Scientist: How does a binder cover a greasy patch ringed by charged side chains? That is the problem at this site on a tyrosine specific protein phosphatases domain-containing protein from the Parcubacteria group.

The target is: MLQPLISLICEKLYLGNAAAATDKDIINRYAIKKIFSVTDNWKHRPDERFCADLEIEQKILPISDEPFTGYDKVLVENIFPWIKKGLEAERGVLIHCAAGASRSPSATMAYLVWSGMVSPEDSIVMVLVAHPCAAPDIGVLKSFFKTINSDIPDIDMVEKIFKKRRNQMWWKFLINL

The starting minibinder, 73 residues long, is: MRRKYSREEIEEFVASIEDPETRRYVERVIAKYARRIGGRVPGQFDNVVELLRRLHDAGDREEIELLAELLDR

Structure prediction before any mutation:
């Protein structure tokens, strides 16, 4: 039972979960016009009717929460530039996955580096700080960073933070369920 | 997490940290984050203060130290 989660990462760029991405009130409140859905499960993203009704442009990276290959060109030549154009036009952009904990934080970190806004180190800290439920699978983050020719700095330390958060988030959900 | 923190509130938080090592890590994270990230996005500085308060209240000194180490790089 997930409640909507959405965090402002930087000017007009939001990171969230499926519940936020399918919530009309949230979409309207933050003036979101572009949604990047990082999930292979159609139940975890807005459908075409929802997007048409709200005049939302949607792009989908159909991955599970596992390491992937084969999306370098799609991300670097299509999706990331499309996000950048939206932000430059001052349109709200939401990057989301199912829980908002792994795939979409990883995609957001990679986007921030690709755009030249911050270093890999700063992209990770920025997302961890802005979005406390961010706890990516390290292999998923590796896959995203590989598409932009980056390594994960201090990977053992980074993975330790991710695993610690995952354990805390798991317990919090158990208590509230 | 978009709570705003006054200068006085931040100083009170830091002063409340009894362990000198933890206090030094918290001060380092705050200072480095403000310089490198906090001036770029409104509310990002307040977000790091709020996260550090939550980590300290939960006794999670290890994540505070790891964040400081990441920001040293």
């Amino acid at each position: 039972m997930l409640q909507p989660l959405i965090s402002l990462i930087c000017e007009k760029l939001y990171l969230g979960n499926a519940a936020a991405a399918t919530d009309k009130d949230i979409i309207n409140r933050y003036a979101i016009k572009k949604i990047f859905s990082v999930t292979d499960n159609w139940k975890h993203r807005p459908d075409e009717r929802f997007c048409a009704d709200l005049e939302i442009e949607q792009k989908i990276l159909p991955i599970s929460d596992e390491p992937f290959t084969g999306y370098d060109k799609v991300l670097v030549e299509n999706i990331f530039p499309w996000i950048k154009k939206g932000l430059e036009a001052e349109r709200g952009v939401l990057i989301h996955c199912a829980a908002g904990a792994s795939r979409s934080p990883s995609a957001t970190m990679a986007y921030l580096v690709w755009s030249g806004m911050v270093s890999p180190e700063d992209s990770i800290v920025m997302v961890l700080v802005a979005h406390p439920c961010a706890a990516p699978d390290i292999g998923v983050l590796k896959s995203f960073f590989k598409t932009i020719n980056s390594d994960i700095p201090d990977i053992d330390m980074v993975e330790k933070i991710f695993k610690k958060r995952r354990n805390q988030m798991w317990w919090k959900f158990l208590i509230n369920l | 997490m978009r709570r705003k923190y006054s200068r006085e509130e931040i100083e009170e938080f830091v002063a409340s940290i009894e362990d000198p090592e933890t206090r030094r890590y918290v001060e380092r994270v705050i200072a480095k984050y403000a310089r490198r990230i906090g001036g770029r996005v409104p509310g990002q500085f307040d977000n790091v203060v709020e996260l550090l308060r939550r980590l300290h209240d939960a006794g999670d000194r290890e994540e505070i130290e790891l964040l400081a180490e990441l920001l040293d790089r």

Colleague: Every structure and outcome here comes from computation, not experiment. The binder's second, third and fourth helices lie against target V125, M126, V129, M157 and I161, with salt bridges around the edge. Each round modifies the baseline, the best binder so far.

Scientist: We begin with R to W at position 36, I to A at 37, R to F at 54 and R to G at 73. Binder R36 and R73 pair with target D122 and D154 respectively, I37 rests on target D122 and M126, and R54 grazes target P132. Does this variant enhance binding?

Colleague: No, predicted binding falls sharply. W36 lies against target D122 and M126, but A37 loses contact and both arginine salt bridges disappear. Any of these losses could contribute.

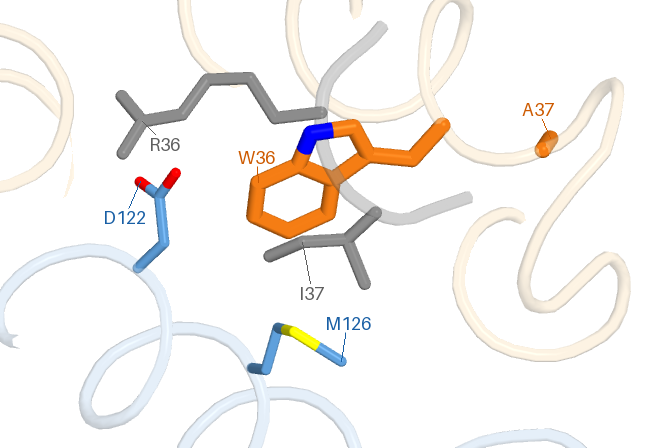
R to W at position 36 and I to A at 37, with old side chains gray, new ones orange, and target D122 and M126 blue. In every panel, a dashed line is a polar contact in that particular model; a bond that most other predictions lack is treated as absent in the text.

Scientist: Next come Y to W at position 33, R to Y at 36, V to A at 41 and L to I at 66. On the target, Y33 touches V125 and V129, R36 meets D122, V41 meets C10, and L66 covers M157, K160 and I161. Assess whether these damage binding.

Colleague: They do; modelled binding suffers. W33 adds target M126, but Y36 disengages, A41 only brushes target I9 and C10, and I66 loses target K160. The losses probably outweigh the gains.

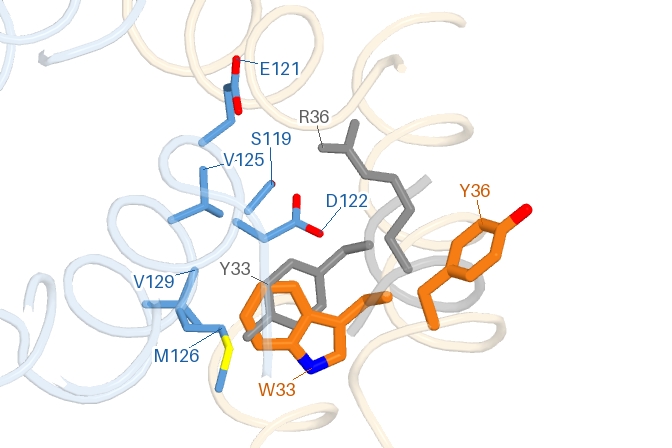
Y to W at position 33 and R to Y at 36, near target D122, V125, M126 and V129.

Scientist: Take R to V at position 40, Q to L at 44, V to I at 48 and L to A at 51. R40 and Q44 hydrogen-bond to the target backbone at M117 and I9, while V48 and L51 touch target V129. Does the modelled complex tighten or loosen?

Colleague: It loosens. L44 finds target M126, but V40 has no lasting partner. Hydrocarbon side chains cannot make the two hydrogen bonds, which may be part of the cost.

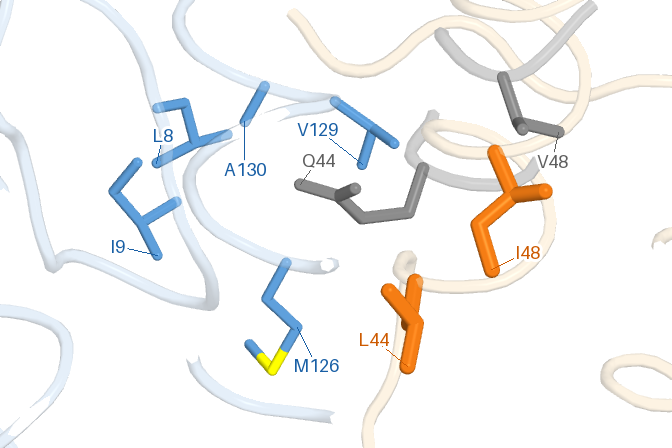
Q to L at position 44 and V to I at 48, near target I9, M126 and V129.

Scientist: Now Y to L at position 33, I to L at 37, G to S at 38 and L to I at 71. Y33 and L71 share target V125, I37 meets target D122 and M126, and G38 has no partner. Is binding enhanced?

Colleague: No, it is predicted to be much weaker. No reliable arrangement of the complex emerges, so contacts cannot identify the cause.

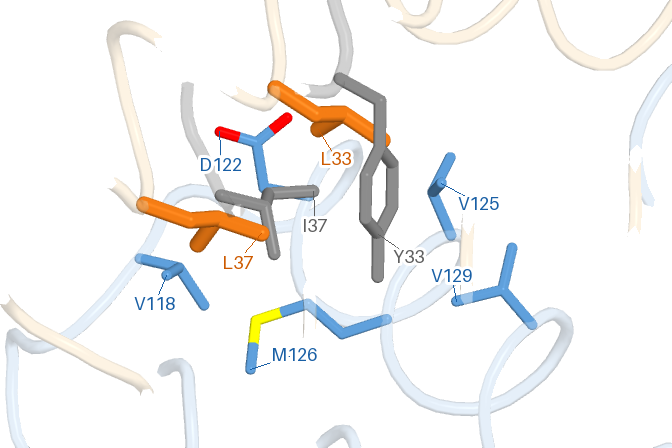
I to L at position 37 and Y to L at 33, near target D122, V125, M126 and V129.

Scientist: Binder A34, in the second helix, makes no lasting target contact. Does A to K at position 34 damage binding?

Colleague: It doesn't; predicted binding is about the same, and the baseline stays. Binder R54 picks up target L174, but the lysine finds no partner, probably explaining the indifference.

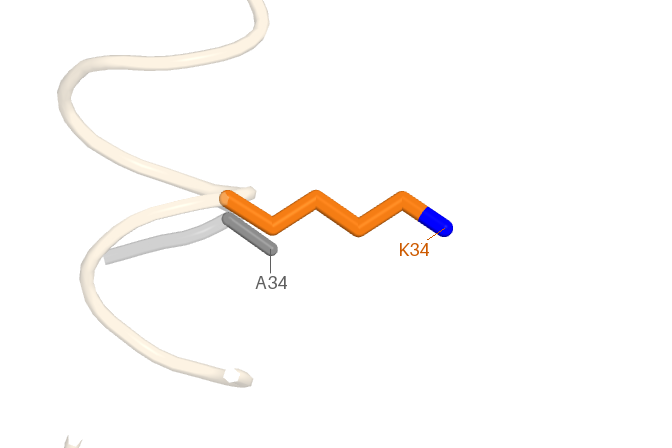
A to K at position 34, with no target residue close enough to draw.

Scientist: R73, at the binder's tail, forms a salt bridge with target D154. Does R to Y at position 73 tighten or loosen the complex?

Colleague: Neither; the modelled complex holds about as well, so arginine stays. The tyrosine lies against target P153 and D154, perhaps making up for the lost charge pair.

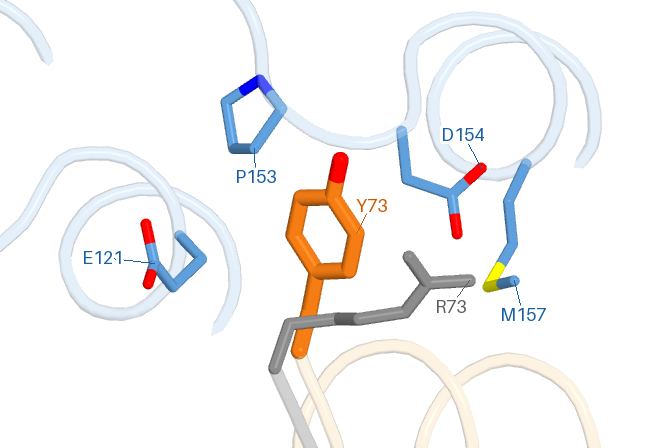
R to Y at position 73, near target P153 and D154.

Scientist: L51, in the third helix, rests on target V129. Does L to Y at position 51 enhance binding?

Colleague: No, it reduces predicted binding, although Y51 keeps that contact and adds a hydrogen bond to target R165. The contacts don't explain this; the ring may be too bulky.

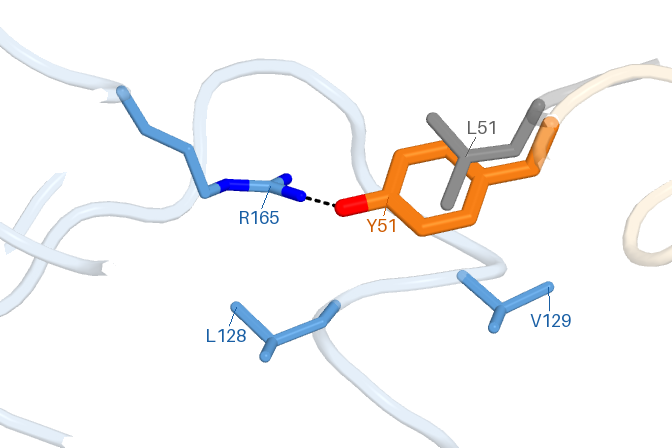
L to Y at position 51, near target L128, V129 and R165.

Scientist: I30, in the second helix, has no persistent target contact. Assess whether I to M at position 30 damages binding.

Colleague: It doesn't; computed binding improves, and M30 enters the baseline. It has no steady target partner either, so the effect is presumably indirect, perhaps through how the binder's helices settle together.

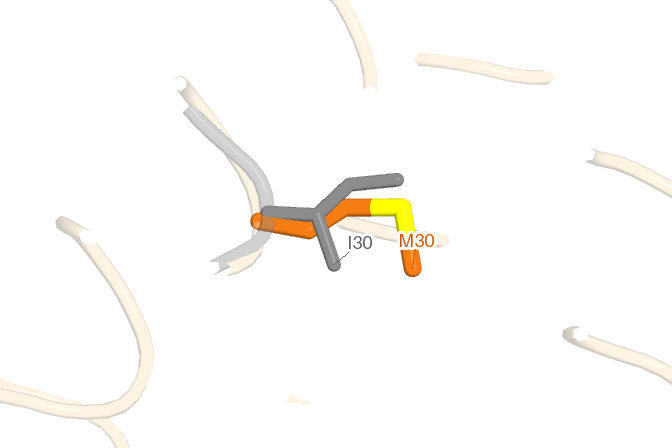
I to M at position 30, with no target residue close enough to draw.

Scientist: Consider Y to K at position 33, N to K at 47, L to I at 51 and L to A at 66. On the target, Y33 covers V125 and V129, N47 touches A130, L51 touches V129, and L66 meets K160 and I161. Tighter or looser?

Colleague: Far looser in the model, with no dependable placement of the binder. Putting charge beside the target's valines and shrinking a packing leucine are both plausible causes.

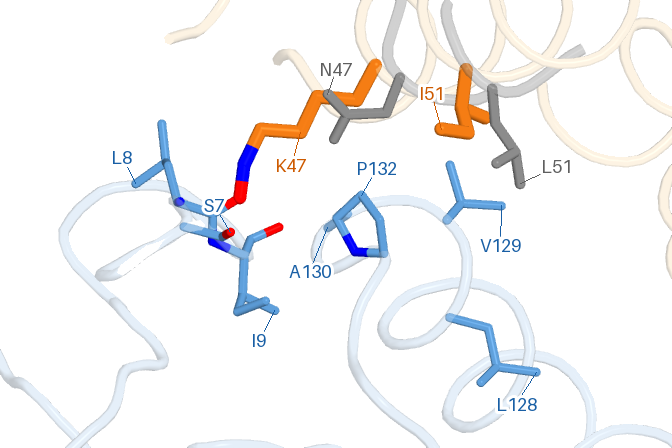
N to K at position 47 and L to I at 51, near target V129 and A130.

Scientist: Then come R to K at positions 2 and 36, I to K at 37 and L to A at 51. R2 has no partner, R36 pairs with target D122, I37 covers target D122, V125 and M126, and L51 meets target V129. Do these enhance binding?

Colleague: No, expected binding drops greatly. K2 reaches target L8 and A51 keeps its contact, but neither K36 nor K37 engages. Positive charge alone seems insufficient near target D122.

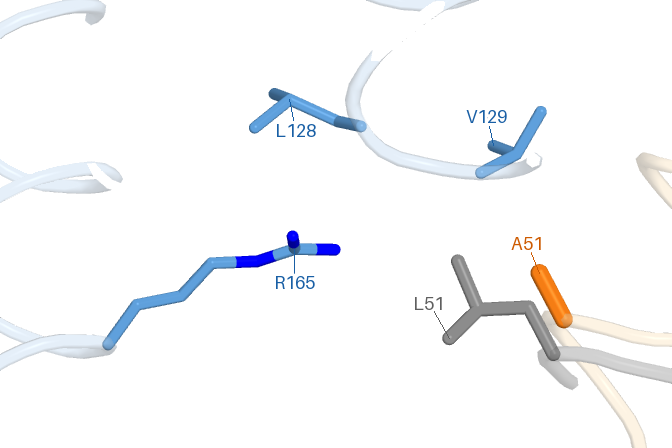
L to A at position 51, near target L128, V129 and R165.

Scientist: This round has R to E at position 40, D to T at 60, L to I at 66 and L to K at 70. R40 now pairs with target D122, and D60 with target K164. L66 touches target K160 and I161, and L70 target V125, M157 and V158. Is binding damaged?

Colleague: It is; predicted binding suffers badly, and the binder's placement is uncertain. Removing two salt bridges while bringing lysine to a greasy surface is a likely explanation.

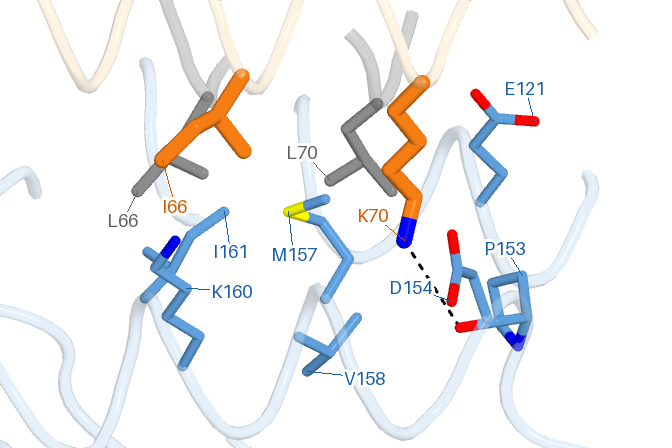
L to K at position 70 and L to I at 66, near target M157, V158, K160 and I161.

Scientist: What about L to I at position 70 with L to V at 71? Both leucines touch target V125, and L70 also reaches target M157 and V158. Does the complex tighten or loosen?

Colleague: The modelled complex loosens greatly. Both new residues keep target V125, but I70 loses the other two partners. Side chains branched next to the backbone may lack the reach, and they generally suit helices less well.

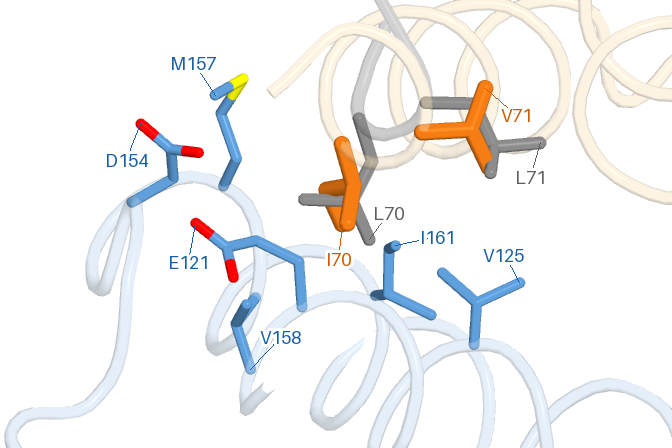
L to I at position 70 and L to V at 71, near target V125, M157 and V158.

Scientist: Y25, in the second helix, has no regular target partner. Does Y to F at position 25 enhance binding?

Colleague: No, predicted binding is essentially unaltered, and tyrosine stays. Binder R40 loses its salt bridge to target D122, but F25 remains off the interface, where the hydroxyl apparently matters little.

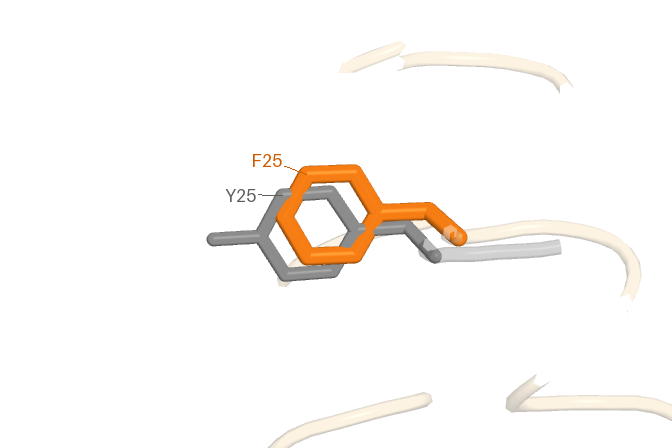
Y to F at position 25, with no target residue close enough to draw.

Scientist: Next is I to L at position 37 with G to A at 38. I37 covers target D122, V125 and M126, while G38 has no partner. Assess whether the pair damages binding.

Colleague: It doesn't; modelled binding improves, and both join the baseline. L37 keeps the same partners, and A38 has none. The binder shifts, bringing V41 to target L8 and E62 into a salt bridge with target K164, while some other contacts lapse. Alanine may steady the helix, or leucine may fit better; this round cannot separate them.

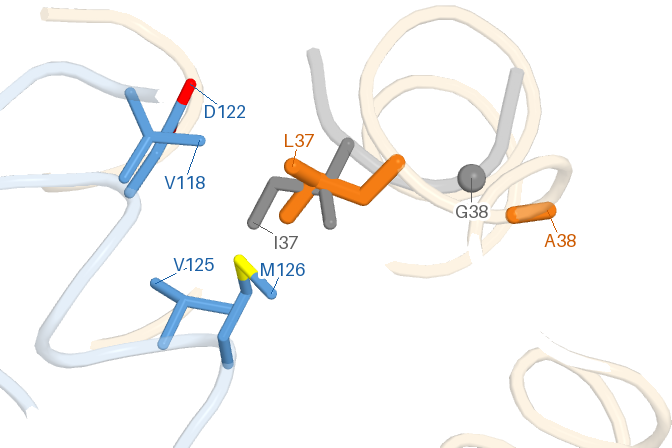
I to L at position 37 and G to A at 38, near target D122, V125 and M126.

Scientist: Now K to G at position 32, R to V at 40, D to S at 46 and L to A at 51. K32 and D46 lack partners, R40 bonds to the backbone of target M117 and touches target M126, and L51 meets target V129. Tighter or looser?

Colleague: The modelled complex tightens, and all four enter the baseline. V40 nestles against target M117, V118 and M126, while A51 retains target V129. Valine plausibly suits that nonpolar patch, but cannot take sole credit. V40 and A51 also appeared together in an earlier losing round, so context seems to matter.

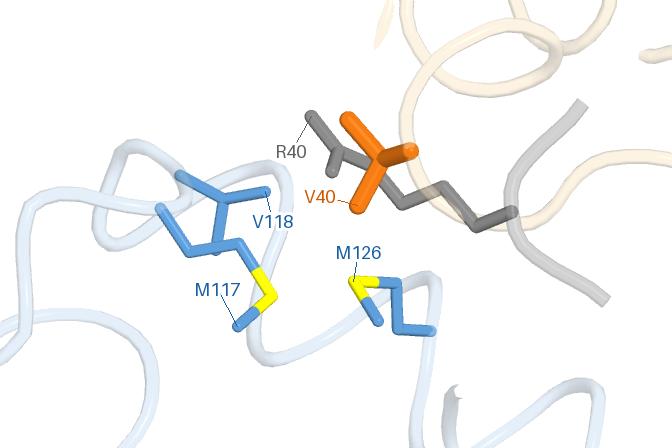
R to V at position 40, near target M117, V118 and M126.

Scientist: Take L to F at position 37, V to A at 48, E to Q at 62 and L to K at 66. On the target, L37 covers D122, V125 and M126, V48 touches V129, E62 pairs with K160, and L66 meets D154, M157, V158 and I161. Is binding enhanced?

Colleague: No, predicted binding is greatly reduced, with no trustworthy structure for the complex. Three packing residues and a salt bridge change together, so the cause is unresolved.

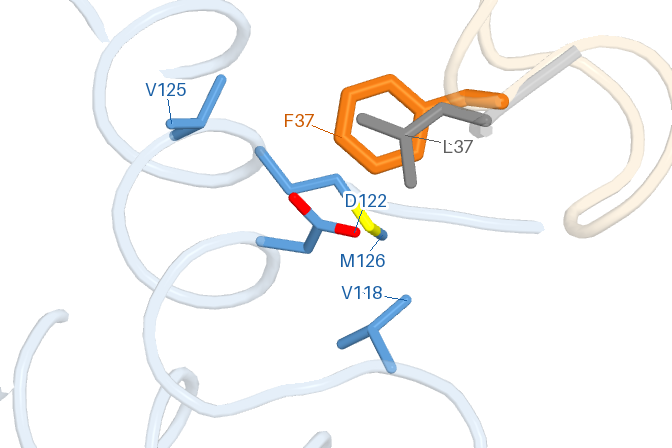
L to F at position 37, near target V118, D122, V125 and M126.

Scientist: Which design comes out best?

Colleague: The one carrying M30, G32, L37, A38, V40, S46 and A51. It is predicted to bind far better than the start, with a confidently modelled interface.

Its sequence is: MRRKYSREEIEEFVASIEDPETRRYVERVMAGYARRLAGVVPGQFSNVVEALRRLHDAGDREEIELLAELLDR

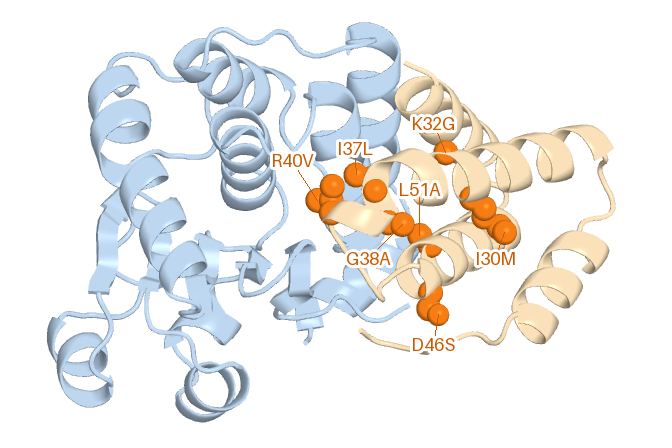
The final complex, with the target pale blue, the binder pale orange and side chains that differ from the start as orange spheres.

Scientist: So what does this target want from a binder?

Colleague: The predictions favor an aliphatic centre. Binder L37 and V40 share target M126, V48 and A51 meet target V129, and L67, L70 and L71 gather around target V125. Binder L66 covers target M157, V158 and I161.

Around that centre, the favored design keeps complementary charges: binder R36 pairs with target D122, and binder D60, E62 and E63 with target K164, K160 and R165 respectively, though none is tested alone. Away from the contacts, the predictions favor methionine at 30, and alanine at 38 alongside L37.

They argue against tyrosine at 51 and against exchanging the leucines at 70 and 71 together for isoleucine and valine. Lysine at packing positions 33, 37, 66 or 70 also looks best avoided: it always comes with other replacements, but every such variant is predicted to bind far worse.